# Varying an antibody against the sulfur carrier ThiS

The surface covered by this antibody Fv consisted mostly of loops on ThiS, a sulfur carrier protein from Saccharospirillum. One side of the site was polar and acidic, while the other offered histidine, tryptophan and leucine side chains along with exposed backbone.

Target sequence: MKILCNGDHLEVASETTLDVALSDYLNSPGAAAQGGLAVACNGEVVPRHQWSHWLLAEGDRLELFTAVAGG

Starting design: VH: QVQLVQSGAEVKKPGSSVKVSCKASGGTFSYIVHHWVRQAPGQGLEYLGYIHPQQDRINYNEKFKGRVTITADKSTSTAYMELSSLRSEDTAVYYCARRGDDSSYSSFAYWGQGTMVTVSS VL: DVVMTQSPLSLPVTLGQPASISCRSSQSLLSTSGGILLYWFQQRPGQSPRRLIYKASNRDSGVPDRFSGSGSGTDFTLKISRVEAEDVGVYYCMQGYSRPHTFGQGTKLEIK

Backbone model:
């Protein structure tokens, strides 16, 4: 299935969760585990503890941004 | 300790509906995908669909679209599958199943005990 | 739909001997985001299915070491190094790559 991540197309398997998709997009294993990153899916900010269970679907739109407290 | 406990066996007439429940305990319910699968006597496994309770994201196998309805009640940690317009070929054991803790690859880690639905005239 | 084809459909095995079950998918199950979305289940007589293997080769907790999974792309194998009496049942492969998820026909393992 295809999703959007900061406007870029990403192809992932069905039932892919947010943490896996973020790691693939950032081209780094475990990148989703690093602090300072926040993500919204279709306009809804997803709490980090839910990333490994947040189900993605065809056409989902991810927006990644740096957490404000990051410095 | 994740447990899925399903409602009891049912005998139904053709043309009626059945609603099977699956109560989860021992783990998180709201952000976990729950699946439904059936098995006709002496036959293999057949996928019906899933629900993600918190996202309210639902998918149906198109073979059953229009006859199957999958819902969840987060307050009781219970998933439901309703099959309408029952036929004799819908006689089967209906299973619920849940994802495990491994991310995108954890499908069907836990299974309910099954609910026998018999459709007979 | 992705078609999953198992062979053999019936597998009589002498106790203590190895067993091998093949599963072929009609399309690749390799995900670009991580791993092979192929699962193996055991269903003992009168019981619910139990997952044995996820991601083609990872054993679930509590699954004995004699079970192993392998394969890539479209061809997959479940092996039992030494069959025990408790291994009697039906084994299913399943793909998790695309909707709807689909199962193989099942392989009935029996002690001869």
């Amino acid at each position: 299935m295809k999703i959007l991540c900061n406007g870029d197309h990403l192809e992932v398997a069905s039932e892919t969760t947010l943490d896996v998709a973020l790691s693939d997009y950032l081209n780094s294993p475990g990148a989703a585990a690093q602090g300072g990153l926040a993500v919204a899916c279709n306009g809804e900010v997803v709490p980090r503890h839910q990333w490994s269970h947040w189900l993605l679907a065809e056409g989902d739109r991810l927006e990644l941004f740096t957490a404000v407290a990051g410095g | 300790q994740v447990q899925l406990v399903q409602s009891g066996a049912e005998v139904k007439k053709p043309g009626s509906s059945v609603k099977v429940s699956c109560k989860a305990s021992g783990g998180t319910f709201s952000y976990i995908v729950h699946h439904w699968v059936r098995q006709a006597p002496g036959q293999g496994l057949e996928y019906l669909g899933y629900i993600h309770p918190q996202q309210d994201r639902i998918n149906y196998n198109e073979k059953f679209k229009g006859r199957v309805t999958i819902t969840a009640d987060k307050s009781t940690s219970t998933a439901y599958m309703e099959l309408s317009s029952l036929r004799s070929e819908d006689t089967a054991v209906y299973y619920c199943a849940r994802r495990g803790d491994d991310s995108s690859y954890s499908s069907f880690a836990y299974w309910g005990q099954g609910t026998m639905v018999t459709v007979s005239s | 739909d992705v078609v999953m084809t198992q062979s053999p459909l019936s597998l009589p095995v002498t106790l203590g001997q190895p067993a091998s079950i093949s599963c072929r998918s009609s399309q690749s199950l390799l995900s670009t985001s991580g791993g092979i979305l192929l699962y193996w289940f055991q269903q003992r007589p009168g019981q619910s299915p139990r997952r044995l293997i996820y991601k083609a080769s990872n054993r679930d907790s509590g699954v004995p070491d004699r079970f192993s999974g392998s394969g890539s792309g479209t061809d997959f194998t479940l092996k039992i190094s030494r069959v025990e009496a408790e291994d009697v049942g039906v084994y299913y492969c399943m793909q998790g790559y695309s909707r709807p998820h689909t199962f193989g026909q099942g392989t009935k393992l029996e002690i001869k």

All structures and binding outcomes here came from computer prediction, and none was measured. HC and LC mark the antibody's heavy and light chains, each numbered sequentially. Each trial changed the baseline, meaning the best design so far, and only improvements were carried forward.

Trial 1. HC I32T put a small polar residue in CDR-H1, where isoleucine had rested against target H53. Predicted binding was essentially unchanged. Threonine made no lasting contact, and HC Q54 lost its hydrogen bond to target Q50, suggesting that neither interaction was essential.

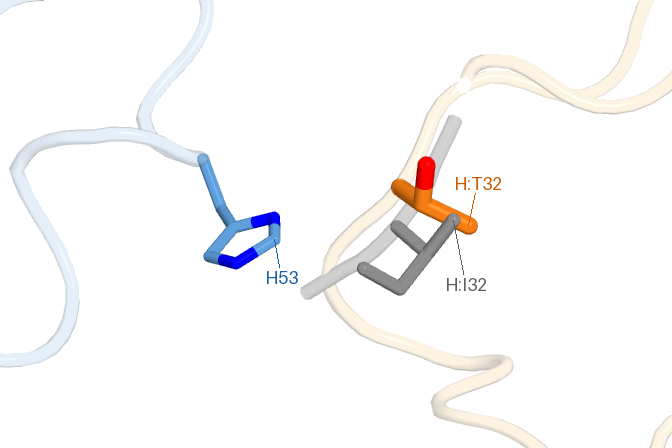
HC I32T beside target H53, with the old side chain in gray, the new one in orange and the target in blue. Only one of the repeated predictions is pictured each time, with dashes for its possible hydrogen bonds; the text follows the consensus of the predictions, so the two can differ.

Trial 2. HC H35Y replaced a CDR-H1 histidine that only grazed target E15. The variant was predicted to bind more tightly and became the baseline. Tyrosine lay against target E15 and hydrogen-bonded to it, while HC Y105 gained a hydrogen bond to target T16. The longer side chain probably brought a donor within easier reach of the carboxylate.

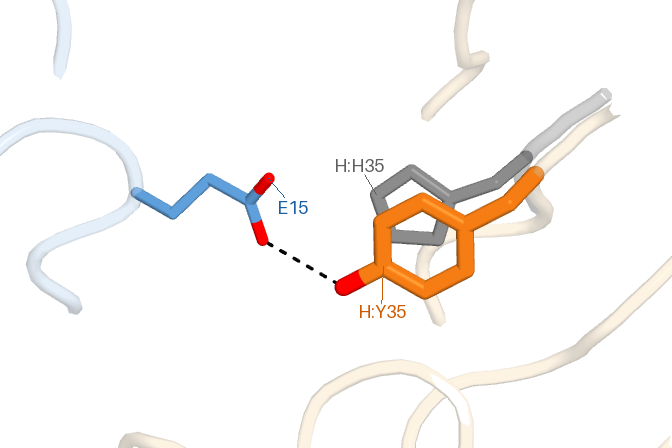
HC H35Y with target E15.

Trial 3. In CDR-H2, HC H52F replaced a histidine that hydrogen-bonded to the backbone of target H53 and touched target L55. This design was predicted to bind more weakly. Phenylalanine met target W54 instead. Its ring has no polar atoms, so the missing backbone bond was a likely cost.

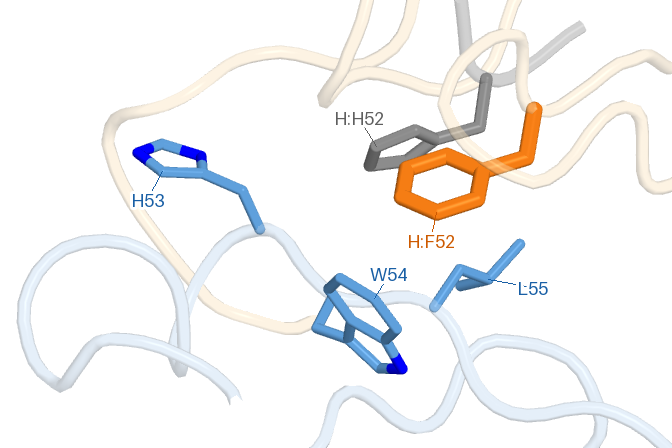
HC H52F with target H53, W54 and L55.

Trial 4. HC Y105N shortened a CDR-H3 residue that covered target T16 and V20 and hydrogen-bonded to the former. The prediction hardly moved. Asparagine had no stable contact, but new hydrogen bonds may have compensated, linking the HC D101 backbone to target H53 and HC S103 to target D19.

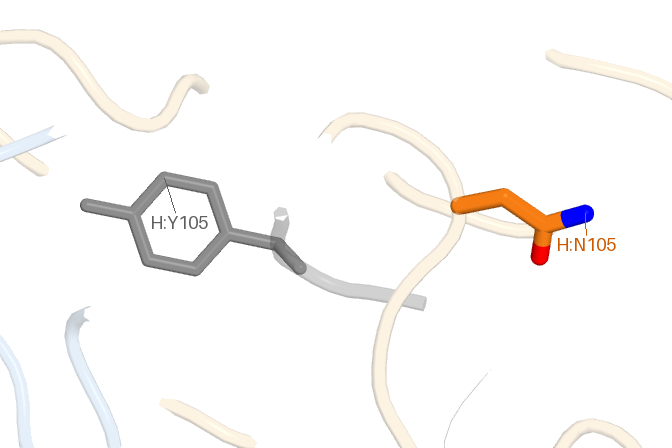
HC Y105N, with the old binder overlaid on the new pose and no target residue near enough to draw.

Trial 5. HC R99F exchanged a CDR-H3 arginine that lightly brushed target T17, S52 and H53. The resulting Fv was predicted to bind more weakly. Phenylalanine settled against target H53 and nothing was lost elsewhere, so the contacts did not explain the decline.

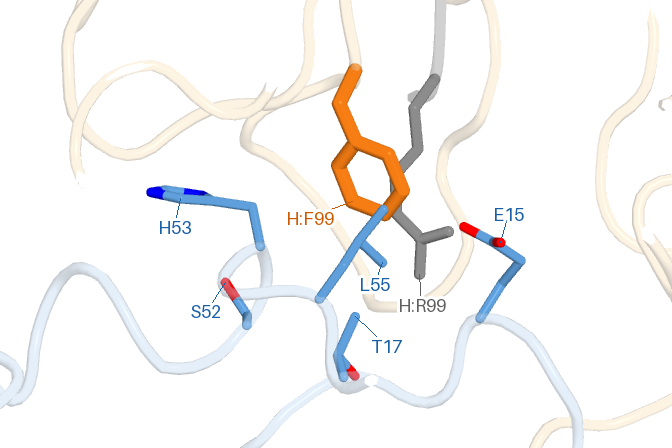
HC R99F with target E15, T17, S52, H53 and L55.

Trial 6. Next door, HC G100L added a side chain where glycine had just reached target H53. The mutant was predicted to bind more weakly. Leucine found no consistent partner, and HC Y105 lost its hydrogen bond to target T16. The loop may have needed glycine's small size or flexibility.

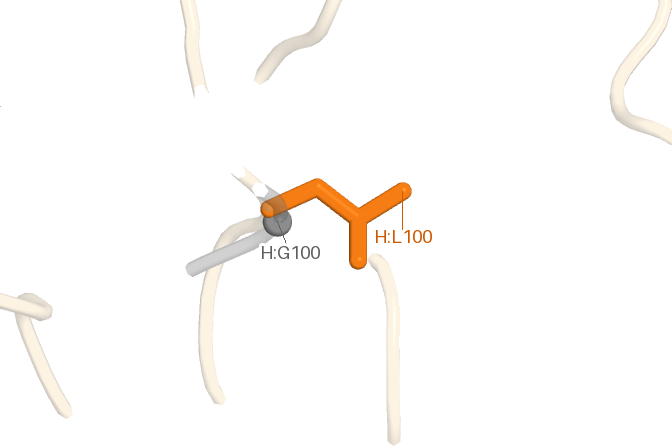
HC G100L, with no target residue close enough to show.

Trial 7. LC G96N changed a CDR-L3 glycine in marginal contact with target S14. Predicted binding stayed about level. The new residue made a backbone hydrogen bond to target S14 and leaned on target E15, but these additions brought no evident benefit.

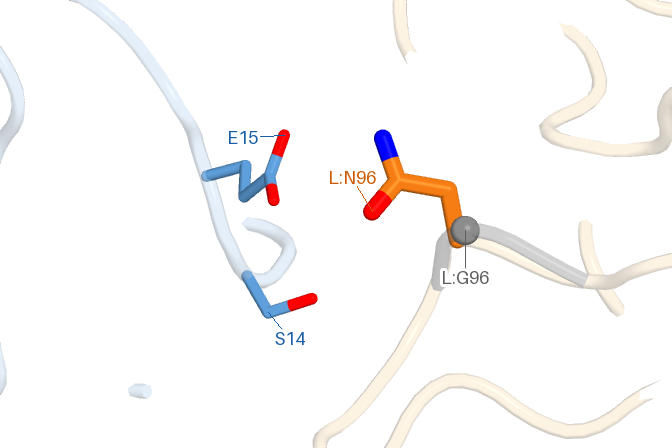
LC G96N with target S14 and E15.

Trial 8. HC Y50R placed a positive charge in CDR-H2, where tyrosine had touched target E15 and L55. Predicted to bind more tightly, this variant became the baseline. Arginine kept the contact with target L55 and formed a salt bridge with target E15, as did LC R99. Charge pairing plausibly outweighed the loss of hydrogen bonds from HC Y35 and HC Y105.

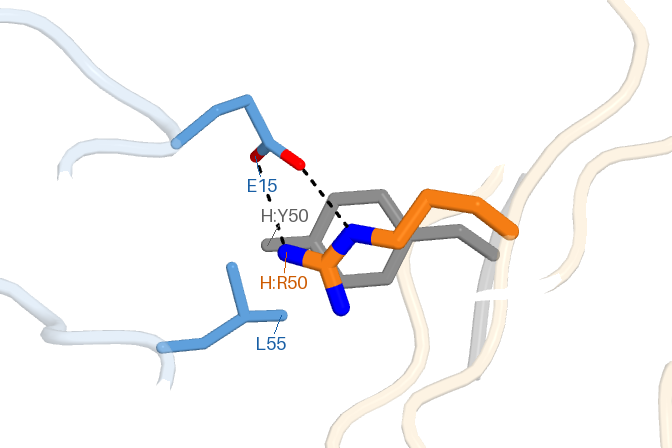
HC Y50R with target E15 and L55.

Trial 9. LC R99D reversed the charge of the CDR-L3 arginine that now paired with target E15. The design was predicted to bind more tightly, and the mutation was kept. Aspartate hydrogen-bonded to target S14. HC R50 traded its salt bridge for a hydrogen bond to that same serine, and HC Y35 regained its hold on target E15. This polar network may have suited the loop better than arginines crowded around one glutamate.

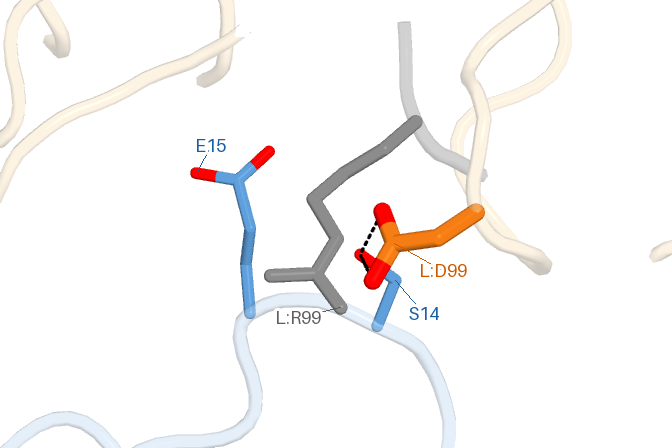
LC R99D with target S14 and E15.

Trial 10. HC Y35H restored the starting histidine where tyrosine both pressed against target E15 and hydrogen-bonded to it. The reverted design was predicted to bind more weakly. Histidine kept a hydrogen bond but lost the packing, and a renewed salt bridge from HC R50 to target E15 did not make up the difference. Tyrosine's close fit therefore seemed to matter too.

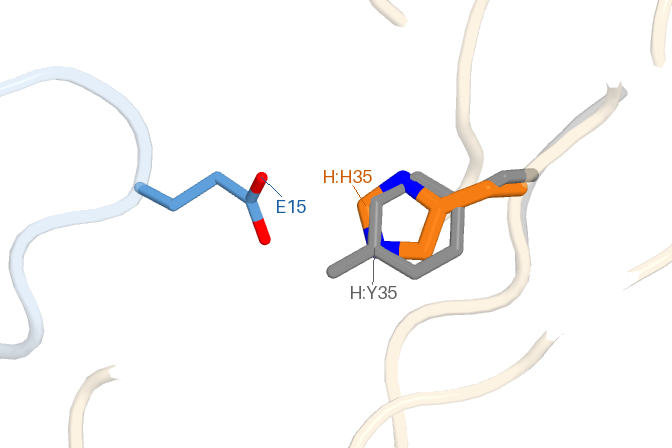
HC Y35H with target E15.

Trial 11. HC I32T was tried on the newer baseline, in which isoleucine only skimmed target H53. There was little change in predicted binding. Threonine again made no persistent contact, consistent with a peripheral position.

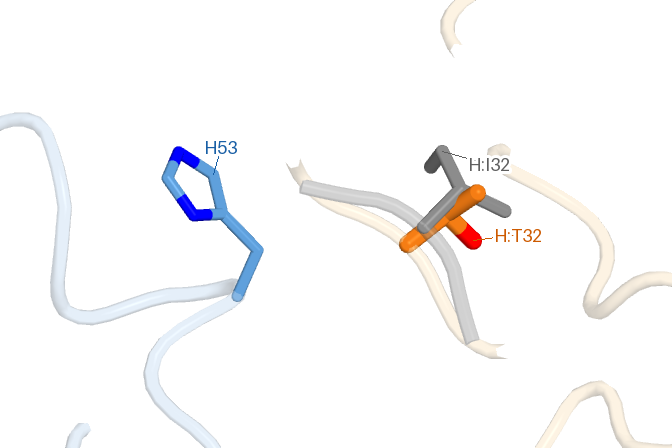
HC I32T with target H53.

Trial 12. HC Y31Q removed a CDR-H1 ring that lay against target Q50 and H53. The variant was predicted to bind about as well as the baseline. Glutamine retained only the contact with target H53, so the ring appeared dispensable.

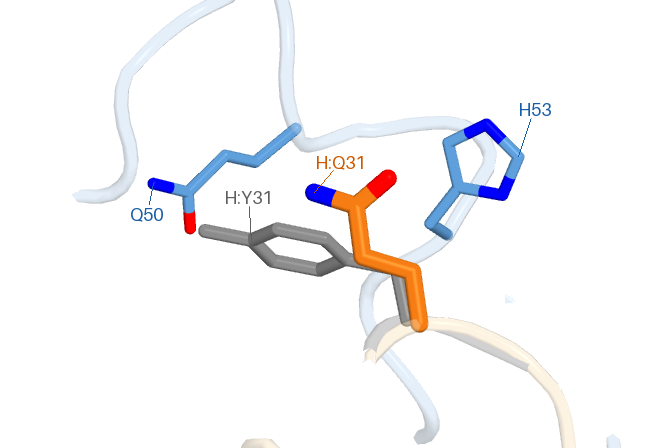
HC Y31Q with target Q50 and H53.

Trial 13. HC V33R put a long, charged side chain in CDR-H1, where valine had sat against target L55. This Fv was predicted to bind more weakly. Arginine still touched that leucine and joined HC R50 in salt-bridging target E15. Meanwhile, HC R50 and LC D99 lost their hydrogen bonds to target S14, which bonded to CDR-L3 backbone instead. The extra charge or bulk probably disturbed the network seen in trial 9.

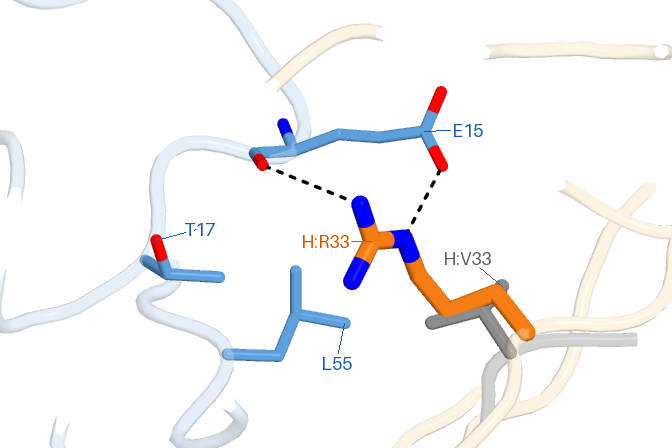
HC V33R with target E15, T17 and L55.

Trial 14. HC R50Y returned tyrosine to the position where arginine hydrogen-bonded to target S14 and touched target E15. Predicted binding was much the same, so arginine stayed. Tyrosine contacted target E15 and L55, while HC S107 lost its hydrogen bond to the glutamate. Arginine's advantage in trial 8 apparently depended on its surroundings, which LC R99D had since altered.

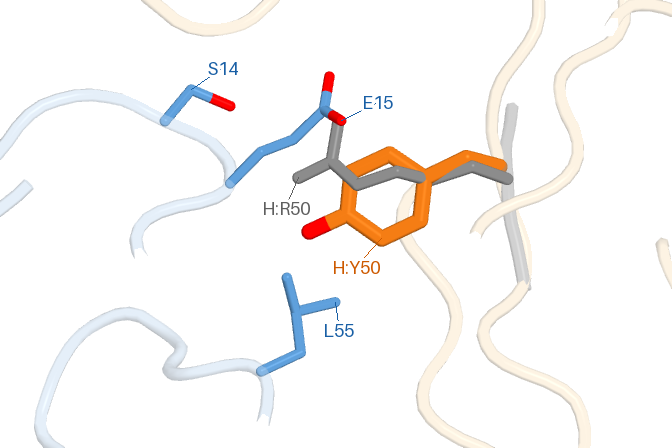
HC R50Y with target S14, E15 and L55.

Trial 15. LC Y97F removed the hydroxyl from a CDR-L3 tyrosine that rested on target A13 and bonded backbone to backbone with target S14. The mutation made no clear difference to predicted binding. Phenylalanine preserved both interactions, suggesting that the hydroxyl contributed little.

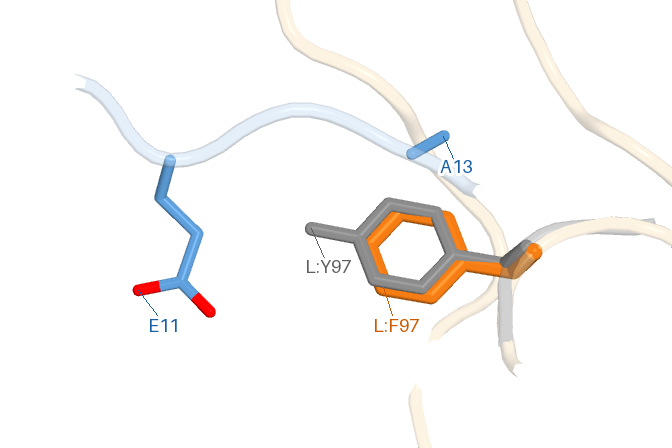
LC Y97F with target E11 and A13.

Trial 16. LC G96L introduced a branched hydrophobic side chain at the glycine that grazed target S14. The design was predicted to bind more weakly. Leucine's backbone hydrogen-bonded to target S14, but HC R50 lost its own bond there, and HC Y105 lost its contact with target E15 and its hydrogen bond to target T16. Since asparagine was tolerated on an earlier baseline, nonpolar bulk may have been the problem.

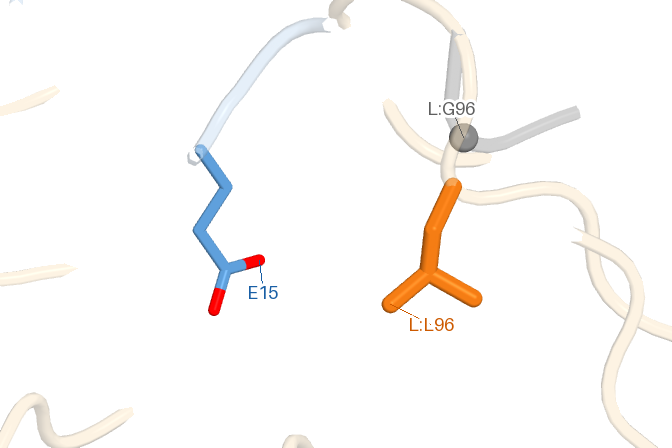
LC G96L with target E15.

Trial 17. HC Y105W enlarged the CDR-H3 ring that covered target E15, T16 and V20 and hydrogen-bonded to the threonine. Binding was predicted to remain similar. Tryptophan also reached target A13 and hydrogen-bonded to the backbone of target S14 instead, apparently an even trade.

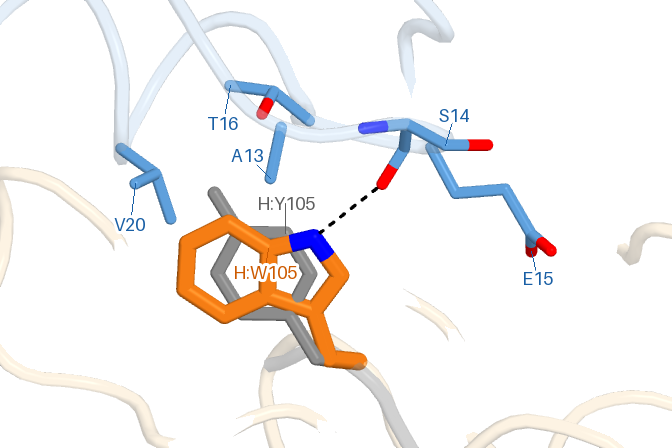
HC Y105W with target A13, S14, E15, T16 and V20.

The best design overall came from trial 9 and carried HC H35Y, HC Y50R and LC R99D. It was predicted to bind far more tightly than the starting design, and its interface was modelled with confidence.

Final design: VH: QVQLVQSGAEVKKPGSSVKVSCKASGGTFSYIVHYWVRQAPGQGLEYLGRIHPQQDRINYNEKFKGRVTITADKSTSTAYMELSSLRSEDTAVYYCARRGDDSSYSSFAYWGQGTMVTVSS VL: DVVMTQSPLSLPVTLGQPASISCRSSQSLLSTSGGILLYWFQQRPGQSPRRLIYKASNRDSGVPDRFSGSGSGTDFTLKISRVEAEDVGVYYCMQGYSDPHTFGQGTKLEIK

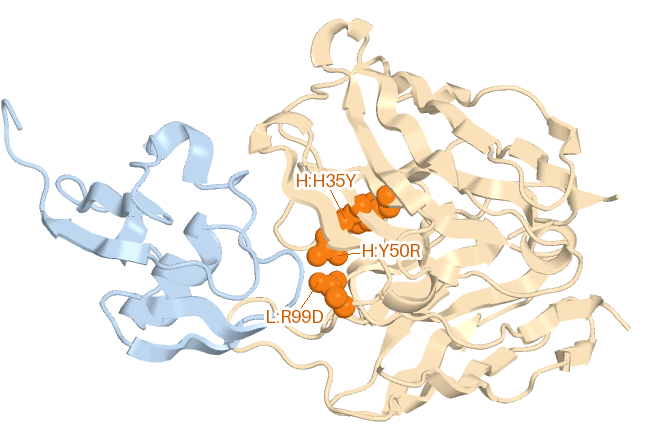
The final complex, with the target in pale blue, the binder in pale orange and side chains that differ from the start as orange spheres.

On this target, the predictions favored a fitted polar network around target S14 and E15. That meant tyrosine at HC 35 to lie against the glutamate and bond to it, and aspartate rather than arginine at LC 99 to engage the serine. With that aspartate present, HC 50 accepted arginine or tyrosine. HC S107 and LC H101 also hydrogen-bonded to target E15 but were never varied, and either tyrosine or phenylalanine at LC 97 covered target A13.

Around target H53 and L55, the predictions favored a compact valine at HC 33 and a hydrogen-bonding histidine at HC 52. HC Q55 and HC R57, also untested, held the backbone of target L55, and the arginine paired with target D60. HC 31, 32 and 105 tolerated the replacements tried.

The changes to avoid, by these predictions, were arginine at HC 33, phenylalanine at HC 52 or HC 99, and leucine in place of the glycines at HC 100 and LC 96. An added contact or salt bridge did not guarantee tighter predicted binding, especially when neighboring hydrogen bonds were lost in exchange.